# Sequence changes in a nanobody against an LprI N-terminal domain-containing protein

The target was the lysozyme inhibitor LprI N-terminal domain-containing protein from Methylobacteriaceae.

Target sequence (possibly a single domain): MQTNRLAETEAVLARTDQAWRSEMTRLYGPDGVLRFGYSQEGRGADGTPVRRAYEARRHAVALWRHERRVEA

Starting nanobody, numbered sequentially rather than by an antibody scheme: EVQLVESGGGLVQPGGSLRLSCAASGFYLDDFGSSWVRQAPGKGLEWIGRIYDSGSTSYNPSLKSLVTISRDNSKNTLYLQMNSLRAEDTATYYCATDGIGAGVISLLYWGQGTTVTVSS

Here is the predicted structure of the unmutated complex.
């Protein structure tokens, strides 16, 4: 049975990405990611829910990127 | 939603300099490594260099003295500075990166390219 560690990282990434998008929508409205995503606003200020969501998502990306290379 | 748009190409005289831009949307550039690649008319793709998620760079040894790759994370934009341009630098220039589309994790995204013509 092949390990599904890559699938696990994909699931975590999907969940953290959705959480980050929800925070952006809460803070900036329904088009918050479209208008401000992937810029400084999406990184959030220290101690904010956006920053925490951003950091969780960034960690999930790093883990996924690592497993993607290993699973190949 | 993932998009890379190159700009800044045009006509330049030999010996000149040019800065190309690559504006990204739909993902953070500094989540992944990004590369500049070029294709001269009738030729294959030539790798120019890469900027890593950390900001470190690695270059094609034959181009290293002529190019500089940088990134402005606040603008989610990648740059290619080219100096001492020659006719053989005439090409379409592309930025490329590993991005995340809706559940697709292994995609490599490319822009549409910007054309640089070096002509006296």
């Amino acid at each position: 049975m092949q390990t599904n560690r890559l699938a696990e990282t994909e699931a975590v990434l999907a969940r953290t990405d959705q959480a980050w998008r929800s925070e952006m929508t809460r803070l900036y409205g329904p088009d918050g990611v479209l208008r401000f995503g992937y810029s400084q606003e999406g990184r959030g200020a220290d101690g904010t829910p956006v920053r925490r969501a951003y950091e969780a998502r960034r960690h999930a990306v790093a883990l996924w990127r690592h497993e993607r290379r290993v699973e190949a | 939603e993932v998009q890379l748009v190159e700009s800044g190409g045009g006509l330049v005289q030999p010996g000149g300099s040019l800065r190309l831009s690559c504006a990204a949307s739909g993902f953070y550039l500094d989540d992944f490594g990004s590369s500049w690649v070029r294709q001269a008319p009738g030729k294959g793709l030539e790798w120019i260099g890469r900027i890593y998620d950390s900001g470190s760079t690695s270059y094609n040894p034959s181009l290293k003295s002529l190019v500089t790759i940088s990134r402005d994370n606040s603008k989610n934009t990648l740059y290619l500075q080219m100096n001492s341009l020659r006719a053989e630098d005439t090409a379409t220039y592309y930025c490329a990166t590993d991005g995340i589309g809706a559940g697709v994790i292994s995609l490599l995204y490319w822009g549409q390219g910007t054309t640089v013509t070096v002509s006296s």

Every structure and binding outcome described here was computationally predicted, not measured.

## 1. F27P/Y28Q

The first variant replaced two aromatic residues in the binder's CDR1. Their contacts were unknown, because the starting nanobody could not be placed reliably on the target. The variant ranked worse and was also unplaced, leaving no structural explanation.

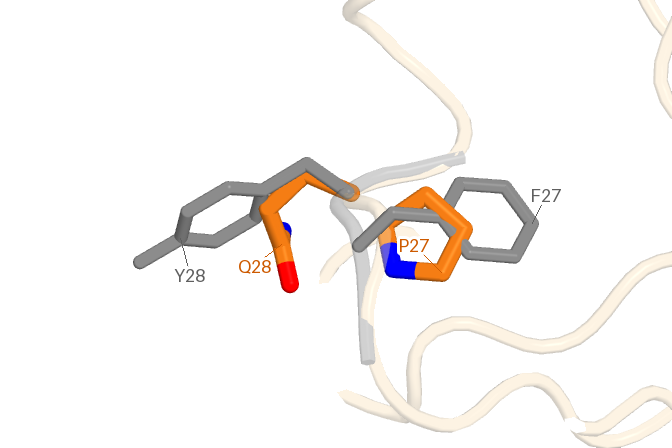
F27P/Y28Q, with the old binder overlaid on the new pose and no target residue near enough to draw (old side chains gray, new orange; target residues, where shown, blue). Here and below, any dashes link polar atoms that lie close in one sampled model; the description keeps to bonds found in a majority of the models.

## 2. Y28R/I100P

Binder Y28 became arginine and I100 in CDR3 became proline; neither had known partners. The pair was computed to be unfavorable relative to the starting sequence, and no dependable binding mode emerged.

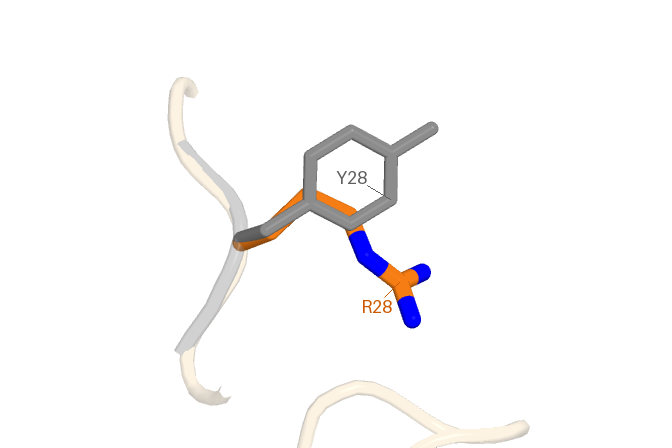
Y28R, with the old binder overlaid on the new pose and no target residue nearby.

## 3. D53W/D98W

Tryptophans replaced binder D53 in CDR2 and D98 in CDR3, both without assignable contacts. This variant ranked below the start. Its placement remained uncertain, so lost charge and added bulk could not be distinguished as causes.

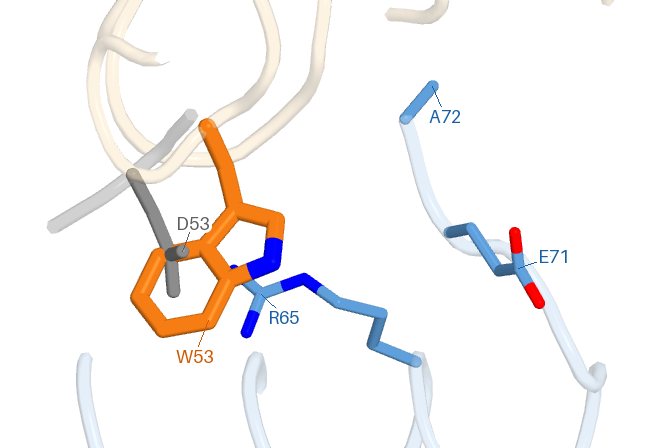
D53W with target R65, E71 and A72.

## 4. D53E/S106V

Binder D53 was lengthened to glutamate and S106 in CDR3 became valine, again without known contacts. The result was a worse ranking, with no reliable interface to explain it.

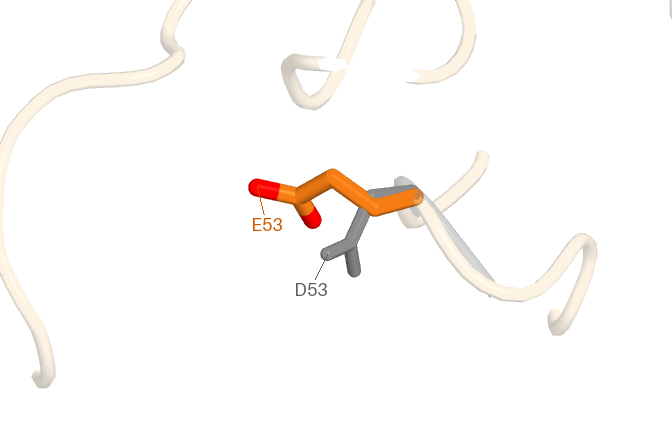
D53E, with the old binder overlaid on the new pose and no target residue nearby.

## 5. Y28F/I100F

Phenylalanine replaced binder Y28 and I100, whose partners were still undefined. The variant ranked better and became the parent sequence.

A defined complex appeared, with binder F28 nestled among target W20, G37, Y38, G42, R43, Y54 and R57. Binder F100 made no consistent contact. The pocket may prefer a ring without a hydroxyl, which is costly to bury, although the two changes were not tested separately.

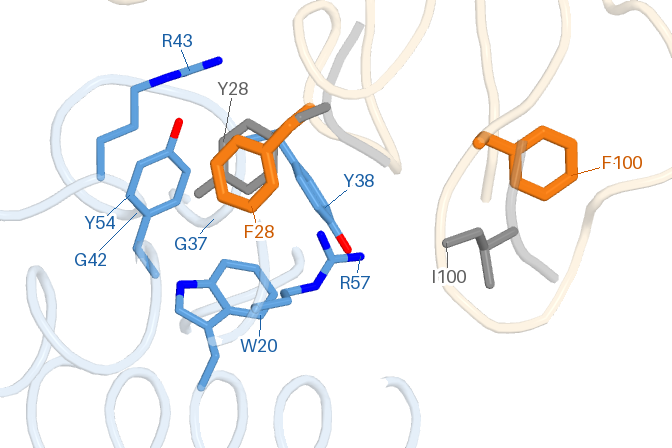
Y28F/I100F with target W20, G37, Y38, G42, R43, Y54 and R57.

## 6. G33D/V104W

Binder G33 in CDR1 and V104 in CDR3, neither in stable contact with the target, became aspartate and tryptophan. The combination was computed to be favorable and was carried forward.

D33 formed a salt bridge with target R65, and W104 lay against target L13, A14 and D17. Binder F100 also gained contact with target L13 and V61, and binder S106 with target W64. Charge pairing, broader packing or both may have contributed.

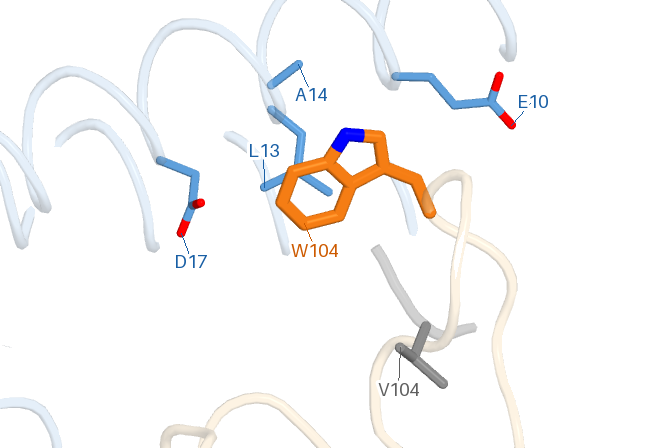
V104W with target E10, L13, A14 and D17, the old binder overlaid on the new pose.

## 7. F28T/W104V

Threonine replaced binder F28, which filled the pocket around target W20 and Y54, while binder W104, beside target L13, A14 and D17, reverted to valine. The variant ranked far worse and could no longer be placed reliably. Removing both rings probably sacrificed too much hydrophobic packing.

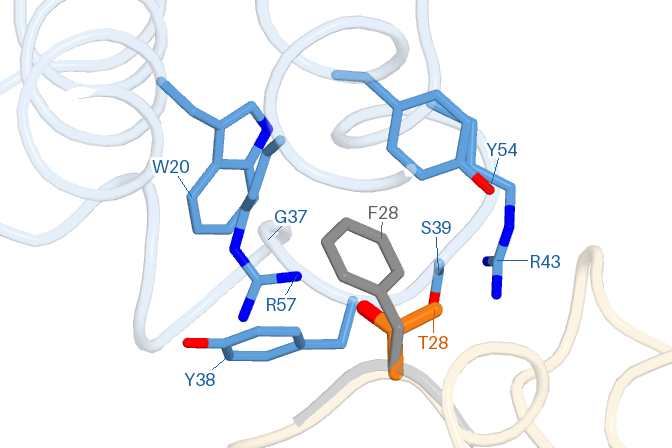
F28T overlaid on the parent's pose, with target W20, G37, Y38, S39, R43, Y54 and R57.

## 8. L29F/S106R

Binder L29 in CDR1, which grazed target R43, became phenylalanine, and binder S106, resting against target W64, became arginine. These changes were computed to be unfavorable.

F29 still only grazed R43, and R106 found no stable partner. The binder shifted, and its F100 lost contact with target L13, V61 and W64. A long cationic side chain may fit poorly beside this arginine-rich helix.

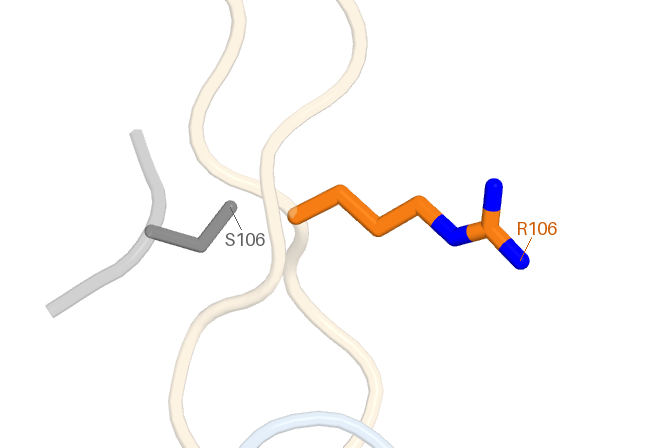
S106R, with the old binder overlaid on the new pose and no target residue nearby.

## 9. F27L

Binder F27, in marginal contact with target Y38, was changed to leucine. This single change ranked better and entered the parent sequence.

L27 remained just as peripheral. Elsewhere, binder S106 gained contact with target R68, while binder F32 lost its packing against target R65. The smaller side chain may have let CDR1 settle differently, but the local contacts did not explain the gain.

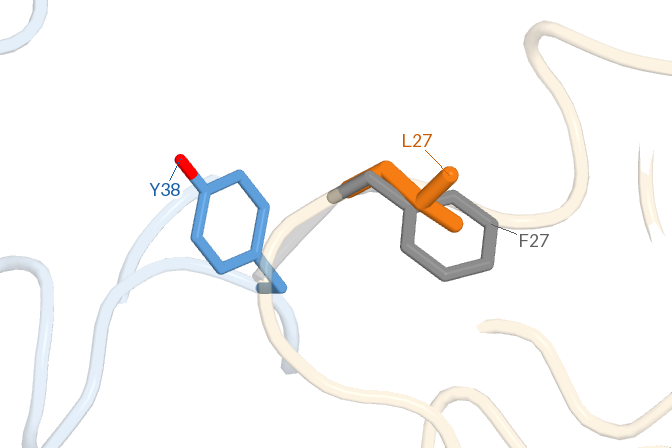
F27L with target Y38.

## 10. D30T/G103L

Binder D30 in CDR1 formed salt bridges with target R43 and R58, plus a backbone hydrogen bond with R58. It became threonine, while G103 in CDR3, which lacked a stable contact, became leucine. The variant ranked far below the parent sequence and lost its defined binding mode. Broken charge pairs were a plausible cause, although replacing glycine could also have strained CDR3.

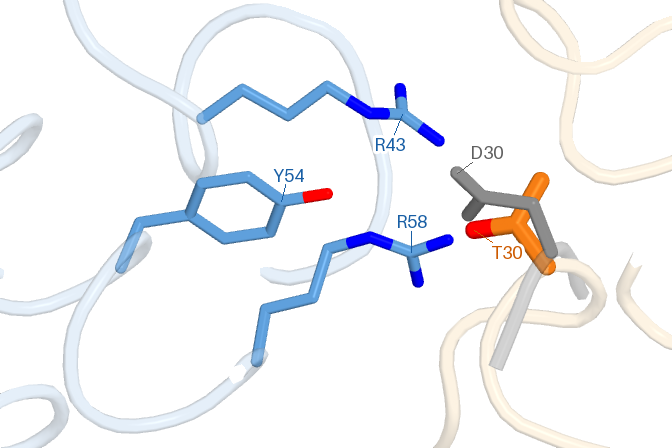
D30T with target R43, Y54 and R58.

## 11. L27M/S106D

Methionine replaced binder L27, at the edge of target Y38, and aspartate replaced binder S106, which lay against target W64 and R68. The pair was computed to be strongly unfavorable.

M27 kept the marginal contact, but D106 held neither of serine's partners. Despite the nearby arginine, a carboxylate may be too costly to desolvate beside W64.

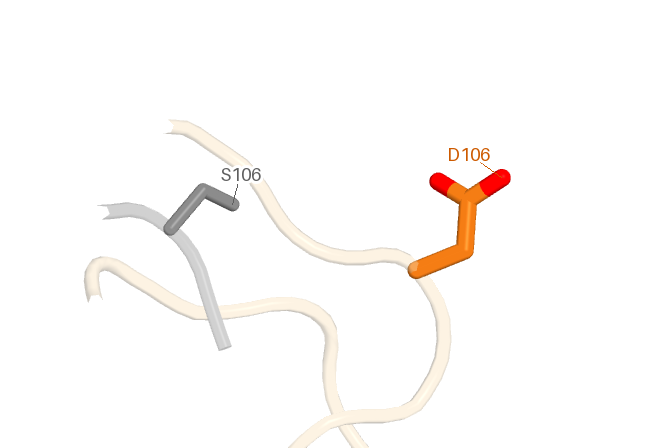
S106D, with the old binder overlaid on the new pose and no target residue nearby.

## 12. F28T/S106V

Binder F28, in the target's aromatic pocket, became threonine, and binder S106, against target W64 and R68, became valine. The ranking was far worse, and no reliable complex remained. Both variants containing F28T thus behaved alike, suggesting that threonine was too small and polar for the pocket, though neither isolated it.

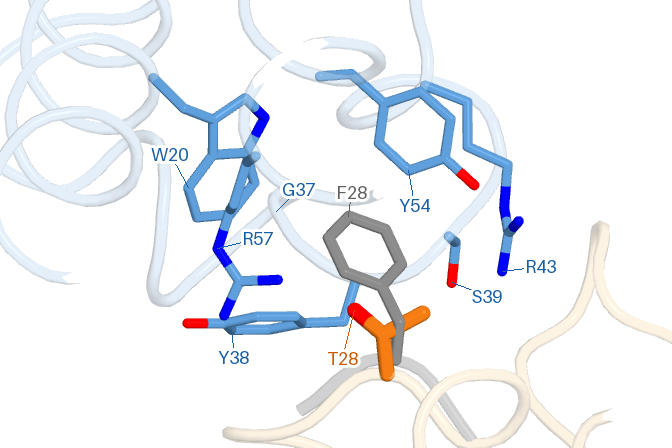
F28T overlaid on the parent's pose, with target W20, G37, Y38, S39, R43, Y54 and R57.

## 13. D31L/F32R

In CDR1, binder D31 became leucine and F32 became arginine. D31 had formed salt bridges with target R57 and R58, touched V61 and made a backbone hydrogen bond with R65; F32 had brushed target W64 and R65. The changes were computed to be highly unfavorable, and the binder's placement became uncertain. Removing an acid while adding a base probably spoiled the charge match with this helix.

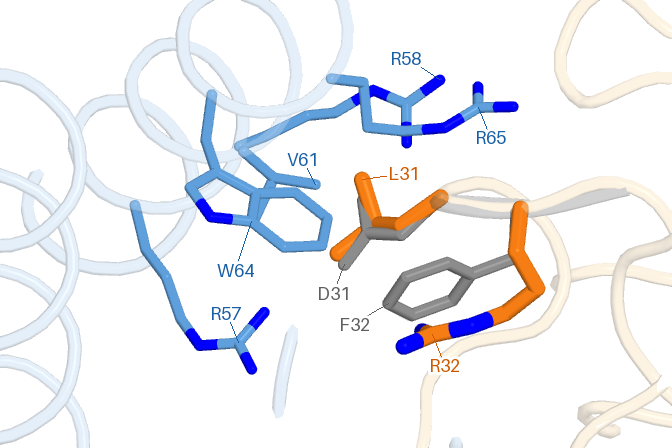
D31L/F32R overlaid on the parent's pose, with target R57, R58, V61, W64 and R65.

## 14. L27Y

Binder L27, lightly touching target Y38, became tyrosine. The variant ranked worse than the parent sequence.

Y27 made no firmer contact. Binder F32 gained contact with target R65, and framework N73 and N76 with target R43. However, binder F100 lost target L13 and V61, and binder W104 also lost L13. Since leucine outranked both phenylalanine and tyrosine, a ring here may indirectly disturb the binder's seating.

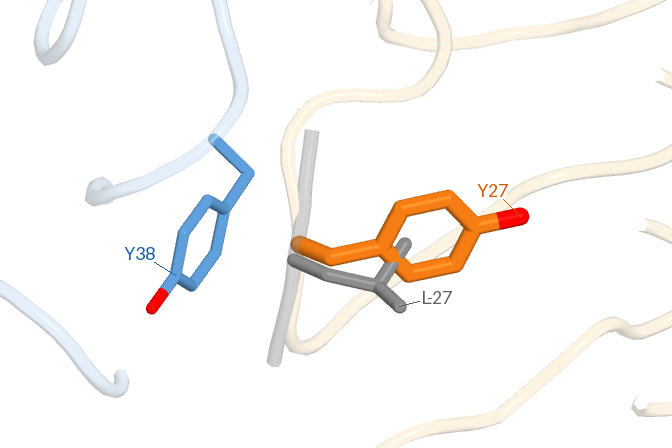
L27Y with target Y38.

## 15. F32Y/D53Y

Tyrosines replaced binder F32, which skimmed target W64 and R65, and binder D53, which lay against R65 in a salt bridge. This variant ranked far worse, with no dependable placement. Loss of the salt bridge was a likely contributor, although the added hydroxyl at position 32 could not be excluded.

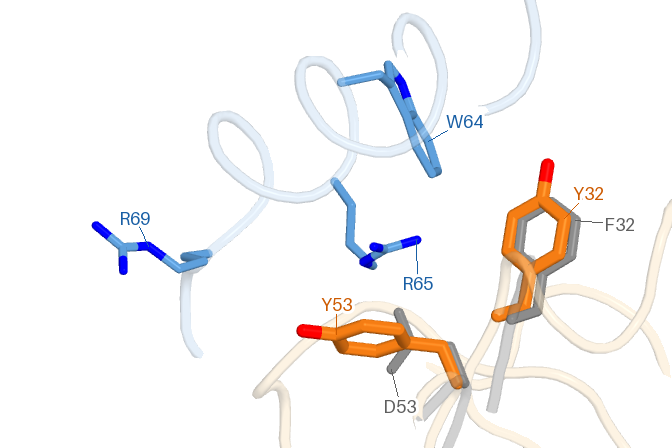
F32Y/D53Y with target W64, R65 and R69.

## 16. D98E/L108R

In CDR3, binder D98 became glutamate and L108 became arginine; neither had contacted the target consistently. The pair was computed to be favorable, and both changes joined the parent sequence.

E98 formed salt bridges with target R65 and R68 and lay along R68, suggesting that the extra methylene brought the acid within reach. Binder R108 sat near target R68, a potentially repulsive pairing whose own effect was unresolved. Binder F32 settled against target V61, W64 and R65, while binder W104 left target L13, A14 and D17.

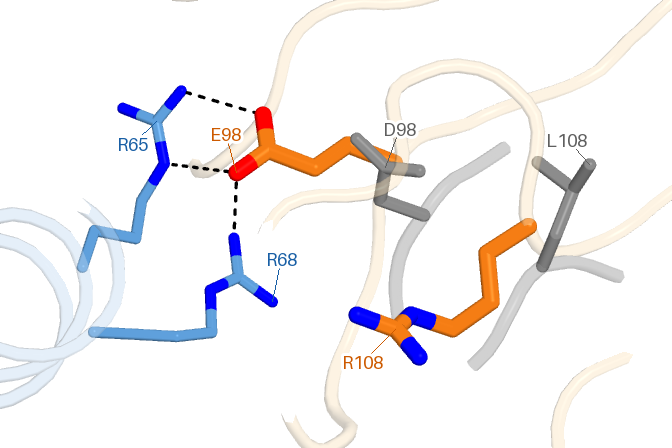
D98E/L108R with target R65 and R68.

## 17. F28W/G101D

Binder F28, enclosed in the pocket around target W20 and Y54, was enlarged to tryptophan. Binder G101 in CDR3, whose backbone hydrogen-bonded to target R68, became aspartate. The variant ranked far worse, and its binding mode was undefined. The indole may have overfilled the pocket, or the loop may have needed glycine's flexibility.

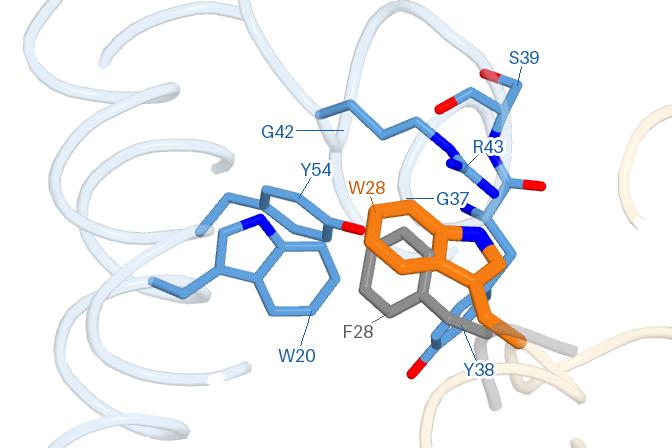
F28W with target W20, G37, Y38, S39, G42, R43 and Y54.

## Final design and predicted preferences

Variant 16 was the best overall, carrying F27L/Y28F/G33D/D98E/I100F/V104W/L108R. It ranked far better than the start and had a confidently predicted interface.

Final sequence: EVQLVESGGGLVQPGGSLRLSCAASGLFLDDFDSSWVRQAPGKGLEWIGRIYDSGSTSYNPSLKSLVTISRDNSKNTLYLQMNSLRAEDTATYYCATEGFGAGWISLRYWGQGTTVTVSS

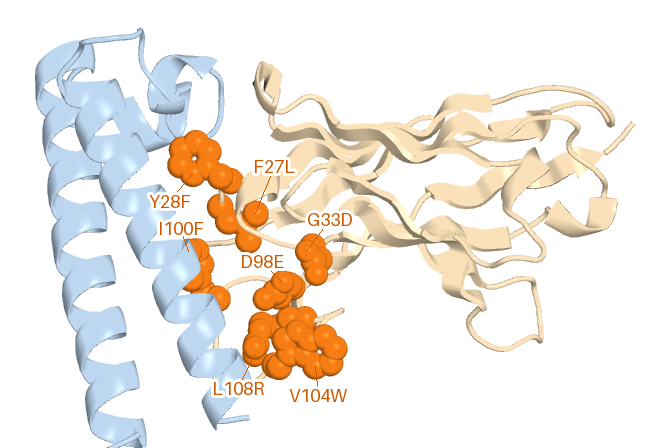
The final complex, with the target pale blue, the binder pale orange and side chains differing from the start as orange spheres.

The predictions favored aromatic anchors combined with acidic side chains. Phenylalanine at binder position 28 filled the pocket lined by target W20, Y38 and Y54, while binder F32 and F100 covered target V61 and W64. Binder D30 and D31 paired with the target's R43, R57 and R58 cluster. Binder D33, D53 and E98 converged on target R65, with E98 also reaching R68.

Compact residues appeared to suit the surrounding positions. Binder G99, G101 and G103 offered backbone hydrogen bonds to target R68, every variant replacing binder S106 ranked worse, and leucine was preferred to the aromatics tried at position 27. Framework N73, S74 and N76 added contacts with target R43, Q40 and Y38, respectively. Binder W104 and R108 were retained without evidence of individual benefit.

Although most changes were tested in pairs, the predictions argued against shrinking or enlarging binder F28, removing the acids at 30, 31 or 53, placing arginine at 32 or 106, and adding side chains at glycines 101 or 103.